# Mutating a minibinder against the molybdopterin synthase catalytic subunit

The starting design was a 67-residue minibinder that sat against the catalytic subunit of a bacterial molybdopterin synthase, mainly through its first helix and third strand. All structures and changes in binding described here were computed, and none was checked by measurement.

Target sequence: MSVRVQSEPFDMGAEVAAFSDTTAGAGAVVTFSGLVRDEGGMMQTMEIEHYPGMTEKALTAIESEANARWGLTGTLIIHRYGTLSPGEQIMMVATAARHRADAFAAAAFLMDYLKSRAPFWKKETGAKGTTWVDAKDEDEAALDRWSDQREGRGPES

Starting design: DPITEEDIRNALEKRKERGVVYVRIRTPEGDKEYYFEPAPEESLRKVQVFQVGPYIFYAYRLKEEAQ

Folding the sequences together gives this model.
């Protein structure tokens, strides 16, 4: 289980290779990466800010939940901050499990939470100027599918 | 508990530069509310949500006036 929050780019191919080498007992590895879209001629930059220390705690907590829900053999989250240009990778997720169904489900769960509840501020600059990206109701609603899918976490108090 | 009182203080400090006027934090022991300007509930627009373990932070700006 590993979380990195960093300003520098990461090499996804190298990270996946190293991750796969350390996941004893895994039968499946799933990875995902998000990129800044290249809008052709109308360049859009993205500035990402976070809460140093607290961001890592937040990502570690949701990573721990994914591990507990699906019995993962490994997880990796790398998320960038700072000013990113179109085509740059924003983040990556890797999950490893004995069976592919768990690896896929955990990756989707992590992505839905990262998109809706990770402690980042995103500022976009494009043709219409600069604006902060607000939380979206549809991103928050996407979390509803995870509230009842796995009942192995014990009761909420 | 994964977060500290200093983590909360730092998060509240960052809100001003982003135009946030109200923060609500759900904790295991109940909600904490922080108003930085007077604002009726119907005038608020949610602009950030994040979760750190059992804590959920909600940040709000004032709605923009319609043209």
């Amino acid at each position: 289980m590993s979380v990195r929050v960093q300003s520098e780019p990461f090499d996804m191919g190298a990270e996946v290779a190293a991750f796969s080498d350390t996941t004893a007992g895994a039968g499946a590895v799933v990875t995902f990466s998000g990129l800044v879209r290249d809008e052709g001629g109308m360049m859009q930059t993205m500035e990402i800010e976070h809460y140093p220390g607290m961001t890592e705690k937040a990502l570690t907590a949701i990573e721990s939940e994914a591990n507990a829900r699906w019995g993962l053999t490994g997880t990796l989250i790398i998320h960038r901050y700072g000013t990113l240009s179109p085509g740059e990778q924003i983040m990556m997720v890797a999950t490893a499990a004995r069976h592919r169904a768990d690896a896929f489900a955990a990756a989707a769960f992590l992505m839905d939470y990262l998109k809706s509840r990770a402690p980042f501020w995103k500022k976009e600059t494009g043709a219409k100027g600069t604006t902060w990206v607000d939380a979206k109701d549809e991103d928050e609603a996407a979390l509803d599918r995870w509230s009842d899918q796995r009942e192995g976490r014990g009761p909420e108090s | 508990d994964p977060i500290t009182e200093e983590d909360i203080r730092n998060a509240l400090e960052k809100r001003k530069e982003r135009g946030v006027v109200y923060v609500r934090i759900r904790t295991p022991e109940g909600d904490k509310e922080y108003y930085f300007e007077p604002a009726p509930e119907e005038s608020l627009r949610k602009v950030q949500v994040f979760q750190v373990g059992p804590y959920i932070f909600y940040a709000y700006r004032l709605k923009e006036e319609a043209q």

Along the binder's first helix, Ala11 and Lys14 lay against target Tyr51, while Asp7 and Arg18 formed salt bridges with target Lys57 and Glu49, respectively. On the binder's third strand, Val47 and Gln51 made backbone hydrogen bonds to target Ala135 and Arg117. Between them, binder Gln48 met target Trp121, and binder Phe50 rested among target Tyr51, Met54, Arg117 and Pro119.

## Step 1: K14M

K14M, in the first helix, was predicted to bind better than the starting design and was kept. The lysine had touched only target Tyr51, whereas methionine also reached Pro52. A flexible, uncharged side chain plausibly suited these rings. Neighbouring binder Arg15 also gained contacts, including a salt bridge to target Glu49, so the benefit may have been partly indirect.

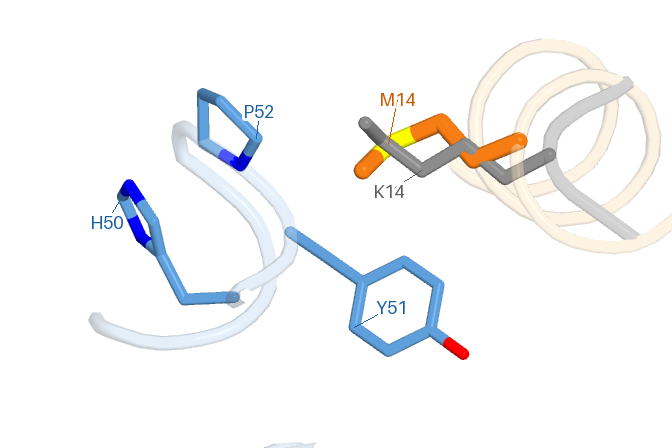
K14M beside target His50, Tyr51 and Pro52, with the old side chain in gray, the new one in orange and target residues in blue. The close-ups each come from a single predicted structure, whose polar contacts are dashed; the text goes by what most predictions agree on, which may be fewer bonds.

## Step 2: A11R+V47F

With A11R+V47F, computed binding went down sharply, and the pair was discarded. In the helix, arginine lay against target Trp121, where alanine had met Tyr51. On the strand, phenylalanine kept valine's contacts and added target Trp132. Binder Arg15 lost its bridge to target Glu49. The larger side chains may have competed for room around the target's tryptophans, though neither was tested alone.

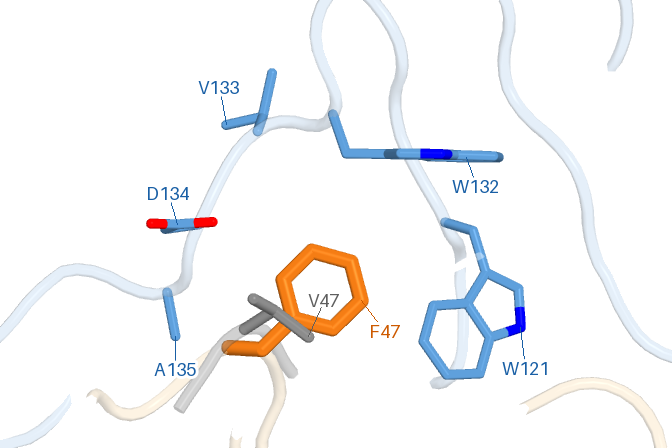
V47F with target Trp121, Trp132, Asp134 and Ala135.

## Step 3: D7T+R18H+Q48Y+F50E

D7T+R18H+Q48Y+F50E was far less likely to bind, by the model, and was dropped. The variant could not be placed reliably on the target, so its contacts were unknown. It removed the binder's Asp7 and Arg18, salt-bridge partners of target Lys57 and Glu49, and put a charge where phenylalanine had covered a largely nonpolar patch. Any of the mutations could have contributed.

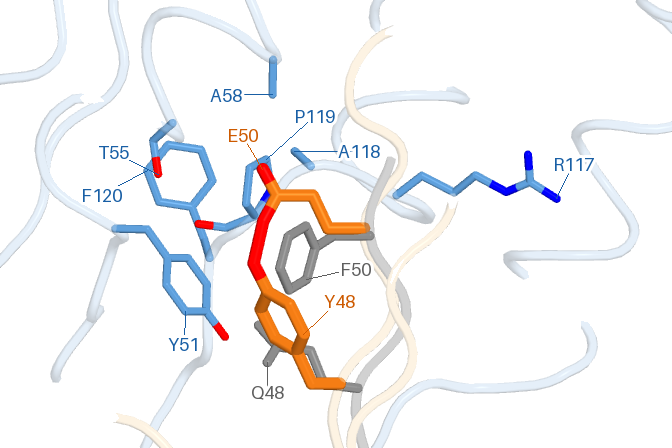
Q48Y and F50E, laid onto the earlier design's pose, near target Tyr51, Arg117, Pro119 and Phe120.

## Step 4: V49W+V52Y

The third-strand pair V49W+V52Y greatly underperformed the best design so far in silico and was not kept. Binder Val49 had only grazed the target, while tryptophan pressed against target Arg117, Glu140 and Leu143. Tyrosine met the same target residues as binder Val52: Met54, Lys57 and Ala58. However, binder Pro2 lost its backbone hydrogen bond to target Lys57, suggesting that the added bulk disturbed the fit.

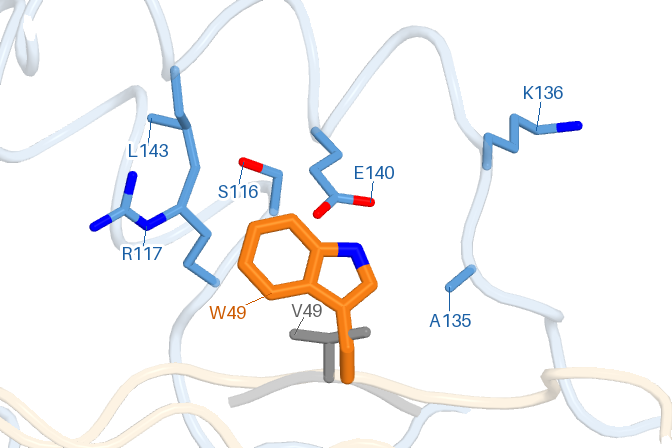
V49W among target Arg117, Glu140 and Leu143.

## Step 5: P2I+R15D

P2I+R15D was predicted to be helpful, and both mutations were carried forward. In the binder's opening loop, isoleucine retained the backbone hydrogen bond to target Lys57 and added packing against it. In the helix, aspartate still hydrogen-bonded to target Tyr51 but gave up arginine's contacts with target Glu49 and Trp121. Either the extra packing or the shorter helix side chain could have produced the gain.

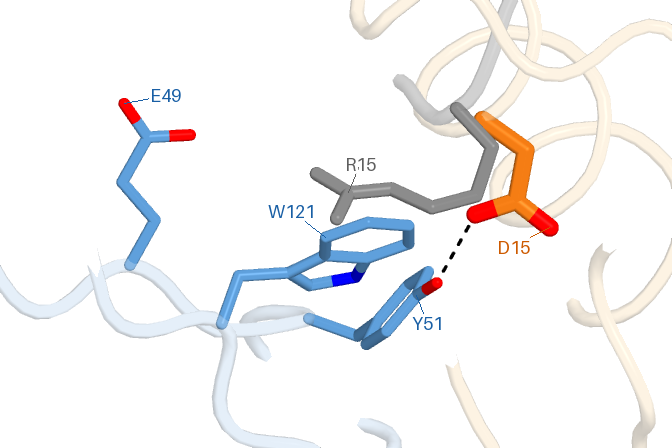
R15D with target Glu49, Tyr51 and Trp121.

## Step 6: F50A

F50A left computed binding about the same and was not adopted. The phenylalanine had reached from the third strand to target Tyr51, Met54, Ala118 and Pro119, and alanine touched only Pro119. Meanwhile, binder Ala11 picked up target Met54, and binder Gln51 picked up target Tyr113, perhaps compensating. A ring that looked central to the interface was dispensable in the model.

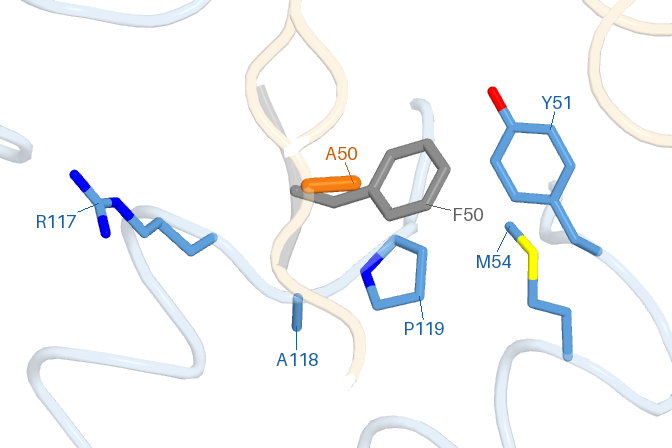
F50A beside target Tyr51, Met54, Ala118 and Pro119.

## Step 7: D15M+R18Y+V20K+Q51M

The combination D15M+R18Y+V20K+Q51M was predicted to bind worse and was set aside. Binder Met15 lacked aspartate's hydrogen bond to target Tyr51, and binder Tyr18 lacked the salt bridge to target Glu49. Lysine in the loop lost valine's contact with target Trp121. Binder Met51 held the backbone pairing with target Arg117 but not the side-chain hydrogen bond. The loss of polar contacts was a plausible cause, although no single mutation could be blamed.

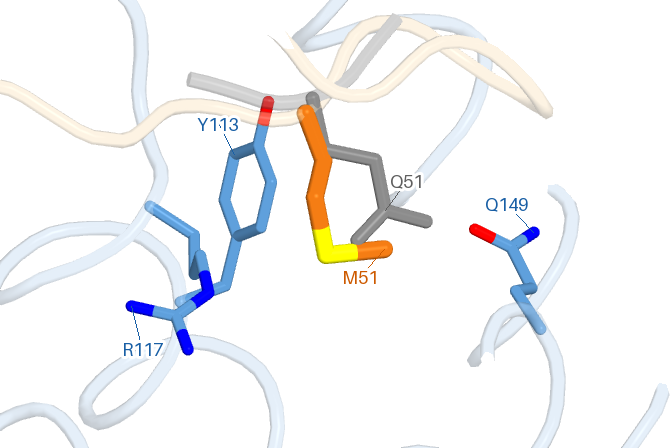
Q51M with target Tyr113, Arg117 and Gln149.

## Step 8: Q48Y+R61F

Q48Y+R61F was predicted to be harmless, but it did not replace the best design so far. Tyrosine stayed against target Trp121 and hydrogen-bonded to the target backbone at Lys122 and Val133 instead of Phe120. On the fourth strand, phenylalanine kept arginine's contact with target Trp132 and added Trp121. Binder Val47 and Val52 lost some packing, which may have offset these gains.

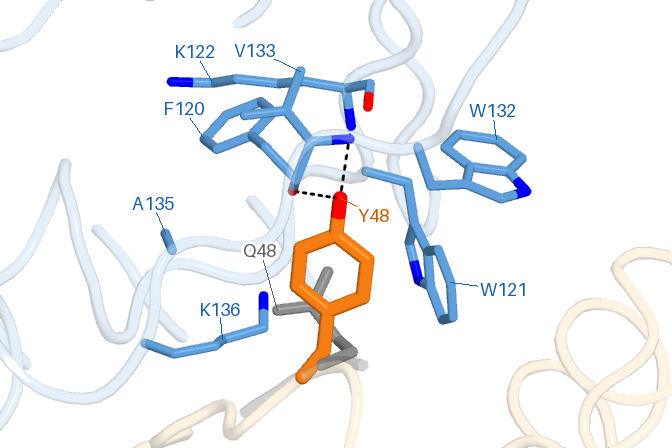
Q48Y near target Phe120, Trp121, Lys122 and Val133.

## Step 9: R18E

The charge reversal R18E made little difference to computed binding, and arginine was retained. Glutamate still lay against target Trp121, but the salt bridge to target Glu49 became a close approach of like charges. That would normally be unfavorable. New helix contacts with target Met54 and Glu49 may have compensated, or the bridge may have been worth little, as is common where water competes for charged groups.

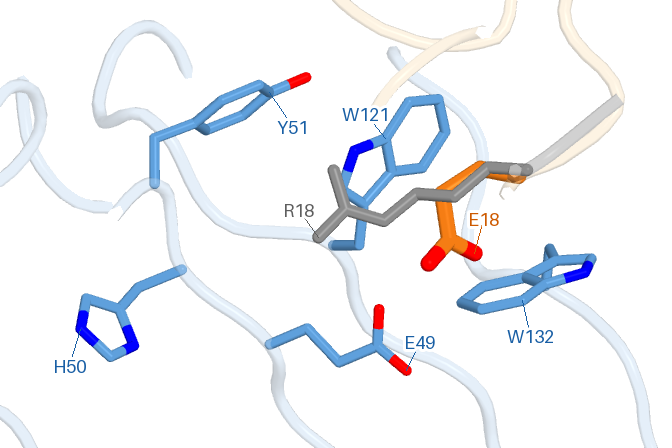
R18E beside target Glu49, His50 and Trp121.

## Step 10: R45M

R45M performed about as well in silico as the best design so far and was not taken up. The third-strand arginine had formed a salt bridge with target Asp134, which methionine scarcely reached. No other contacts changed, making this fairly clean evidence that the bridge added little to predicted binding.

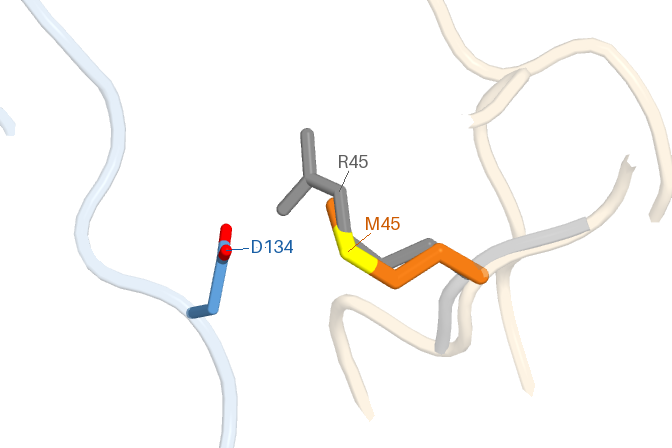
R45M next to target Asp134.

## Step 11: I2P+M14L+D15K+E65A

Computed binding went down with I2P+M14L+D15K+E65A, and the set was rejected. Proline gave up isoleucine's packing on target Lys57, and leucine reached target Tyr51 but not Pro52. Lysine preserved the hydrogen bond to target Tyr51, while binder loop position 65 had no stable contact before or after. Thinner packing may have mattered, but its effect could not be separated from the changes in charge.

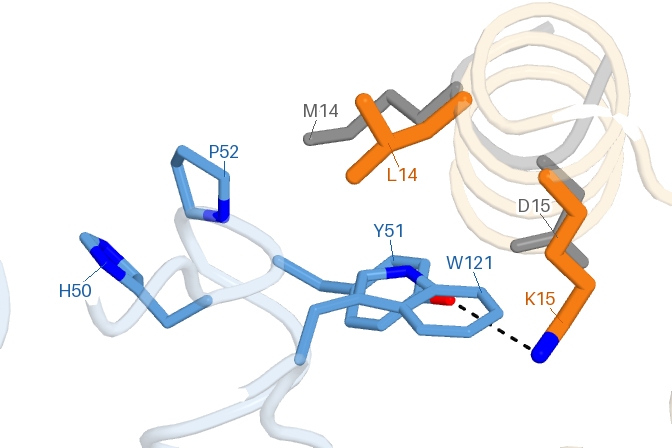
M14L and D15K with target Tyr51, Pro52 and Trp121.

## Step 12: F50M+Q51H

By the model, F50M+Q51H was about as likely to bind as the best design so far, which stayed in place. Methionine covered target Tyr51 and Pro119, only part of phenylalanine's patch, again suggesting that the ring was unnecessary. Histidine preserved both the backbone and side-chain hydrogen bonds to target Arg117, so it appeared to be a workable substitute for glutamine.

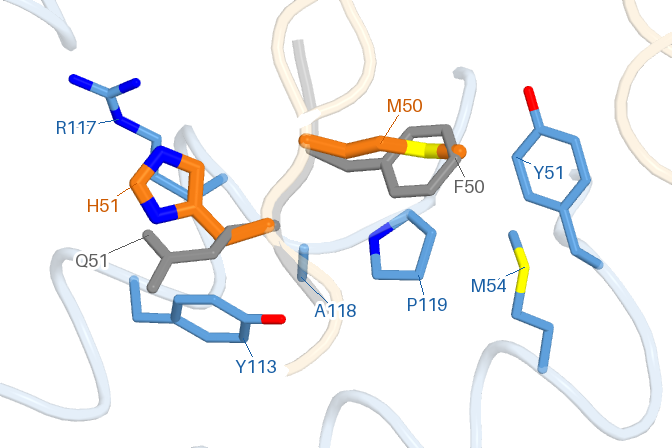
F50M and Q51H among target Tyr51, Tyr113, Arg117 and Pro119.

## Step 13: T4F+D15I+K46N+Q48W

T4F+D15I+K46N+Q48W was predicted to be very harmful and went no further. Binder positions 4 and 46 had little contact in either form. Isoleucine lost aspartate's hold on target Tyr51, and tryptophan lay against target Trp121 and Trp132 without glutamine's hydrogen bond to the Phe120 backbone. The binder's opening loop also lost contacts with target Met54 and Lys57, and its helix changed partners, suggesting a broader shift in position.

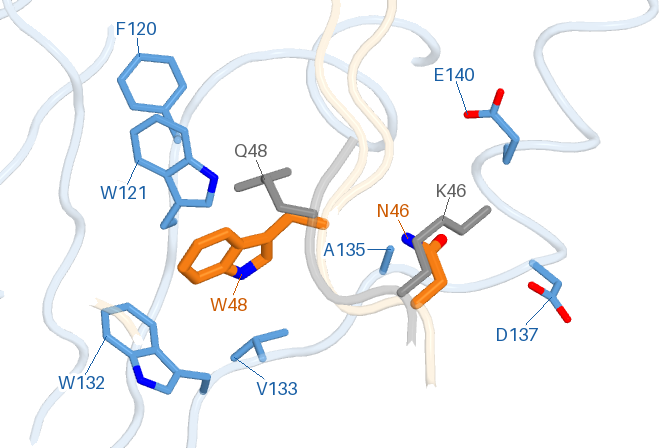
Q48W and K46N near target Phe120, Trp121, Trp132 and Ala135.

## Step 14: I3L+E17A+Q48H+F50A

I3L+E17A+Q48H+F50A outperformed the best design so far in silico and took its place. Leucine met target Met54 as isoleucine had, and binder helix position 17 remained without a stable contact. Histidine kept glutamine's contacts with target Trp121 and the Phe120 backbone while adding Pro119, which binder Ala50 also touched. Because F50A alone had been neutral, the gain presumably needed at least one other mutation. Histidine's compact, hydrogen-bonding ring was a candidate, but it was not tested alone.

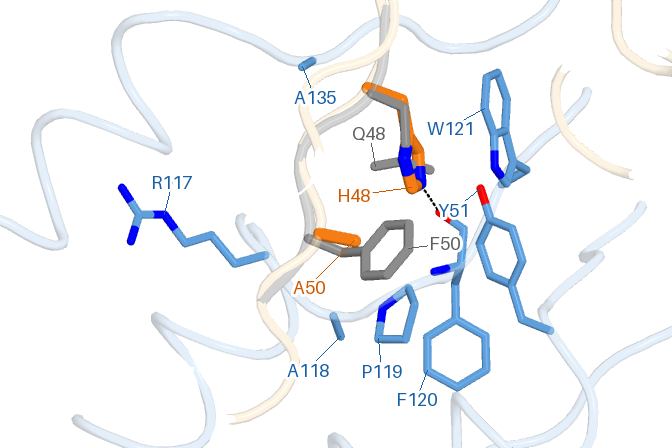
Q48H and F50A with target Tyr51, Pro119, Phe120 and Trp121.

## Step 15: D15L+Q51I

The pair D15L+Q51I was predicted to bind far worse and was discarded. Both new side chains packed against the target, but neither could supply the former side-chain hydrogen bonds to target Tyr51 and Arg117. Binder Val47 also lost its backbone pairing with target Ala135 and its contact with target Trp121. The missing bonds, or a strand displaced by the branched isoleucine, might have accounted for the drop.

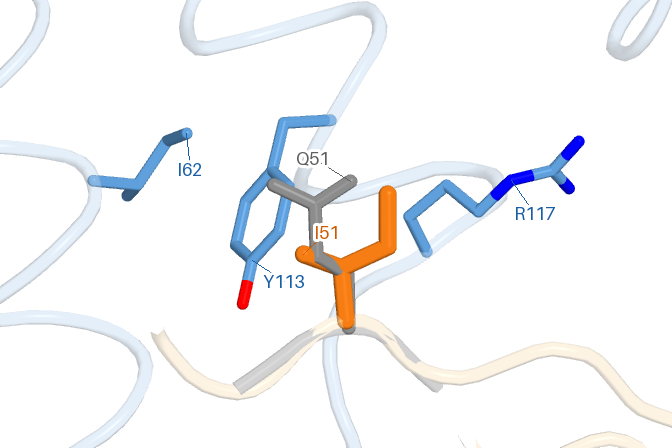
Q51I beside target Ile62, Tyr113 and Arg117.

## Step 16: D15M+H48Q

With D15M+H48Q, computed binding held roughly steady, and neither mutation was kept. Methionine lost aspartate's hydrogen bond to target Tyr51, while glutamine gained one to that residue and gave up histidine's contact with target Pro119. These changes may have cancelled out. In any case, a nonpolar residue at binder position 15 was not always harmful in the model.

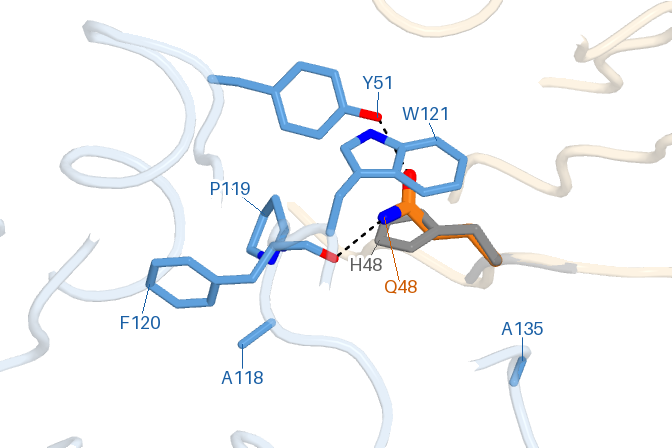
H48Q near target Tyr51, Pro119, Phe120 and Trp121.

## Step 17: D7E

D7E was predicted to be neutral, so aspartate stayed in the helix. The longer glutamate made the same salt bridge with target Lys57, suggesting some freedom in side-chain length. Binder Met14 lost its contact with target Pro52, as it had in step 9, without an evident penalty. That contact alone was therefore unlikely to explain step 1.

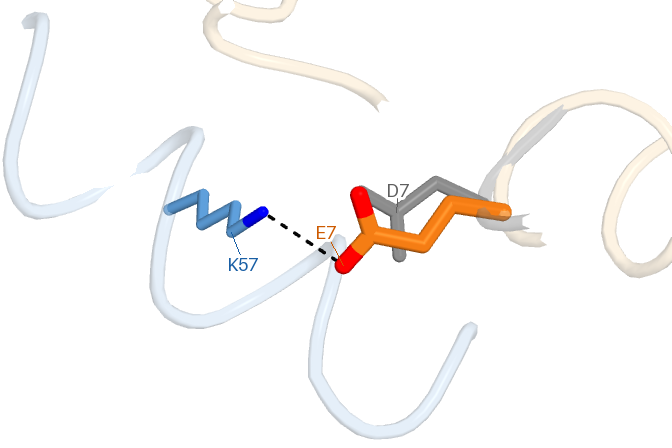
D7E next to target Lys57.

## Step 18: V52A

V52A was about as likely to bind, by the model, as the best design so far, and valine was retained. On the third strand, alanine still touched target Ala58 but no longer reached Met54 or Lys57. The binder's opening loop and helix also contacted those residues, which may have made valine's contribution redundant.

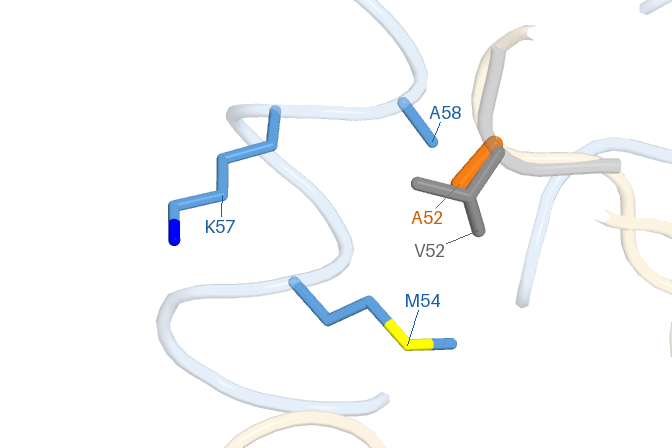
V52A with target Met54, Lys57 and Ala58.

## The final design

The overall best design came from step 14 and carried P2I+I3L+K14M+R15D+E17A+Q48H+F50A. It was predicted to bind far better than the start, and its interface was modelled with confidence.

Final sequence: DILTEEDIRNALEMDKARGVVYVRIRTPEGDKEYYFEPAPEESLRKVHVAQVGPYIFYAYRLKEEAQ

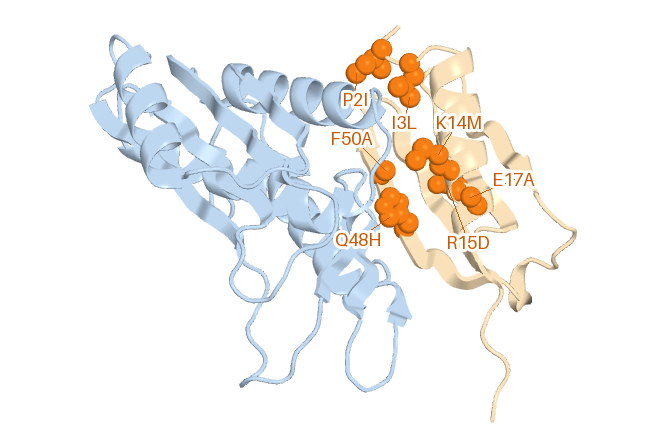
The final complex, with the target in pale blue, the binder in pale orange and side chains that differ from the start as orange spheres.

## What this target wants from a binder

The predictions favored a strand anchored by backbone hydrogen bonds from binder positions 47 and 51 to target Ala135 and Arg117. At binder position 51, glutamine or histidine added a side-chain hydrogen bond, and both combinations with a nonpolar residue there fared worse. Position 48 accepted histidine, glutamine or, in one pairing, tyrosine, each lying against target Trp121 while bonding to the target backbone. Alanine was enough at binder position 50 or 52.

On the helix, the predictions favored covering target Tyr51 with a small residue at binder position 11, methionine at 14 and aspartate at 15, although the aspartate was replaceable in one pairing. The best design also placed nonpolar residues at positions 2 and 3 against target Lys57 and Met54, and either acidic residue served at binder position 7. The salt bridges from binder Arg18 and Arg45 were individually dispensable.

The predictions argued against combinations that put large aromatic side chains at binder positions 47, 49 or 52, or tryptophan at 48, and against removing several polar contacts together. Those warnings all came from grouped mutations, so they apply less certainly to any single position. Overall, the model favored modest side chains that left the binder's backbone hydrogen bonds to target Lys57, Arg117 and Ala135 intact.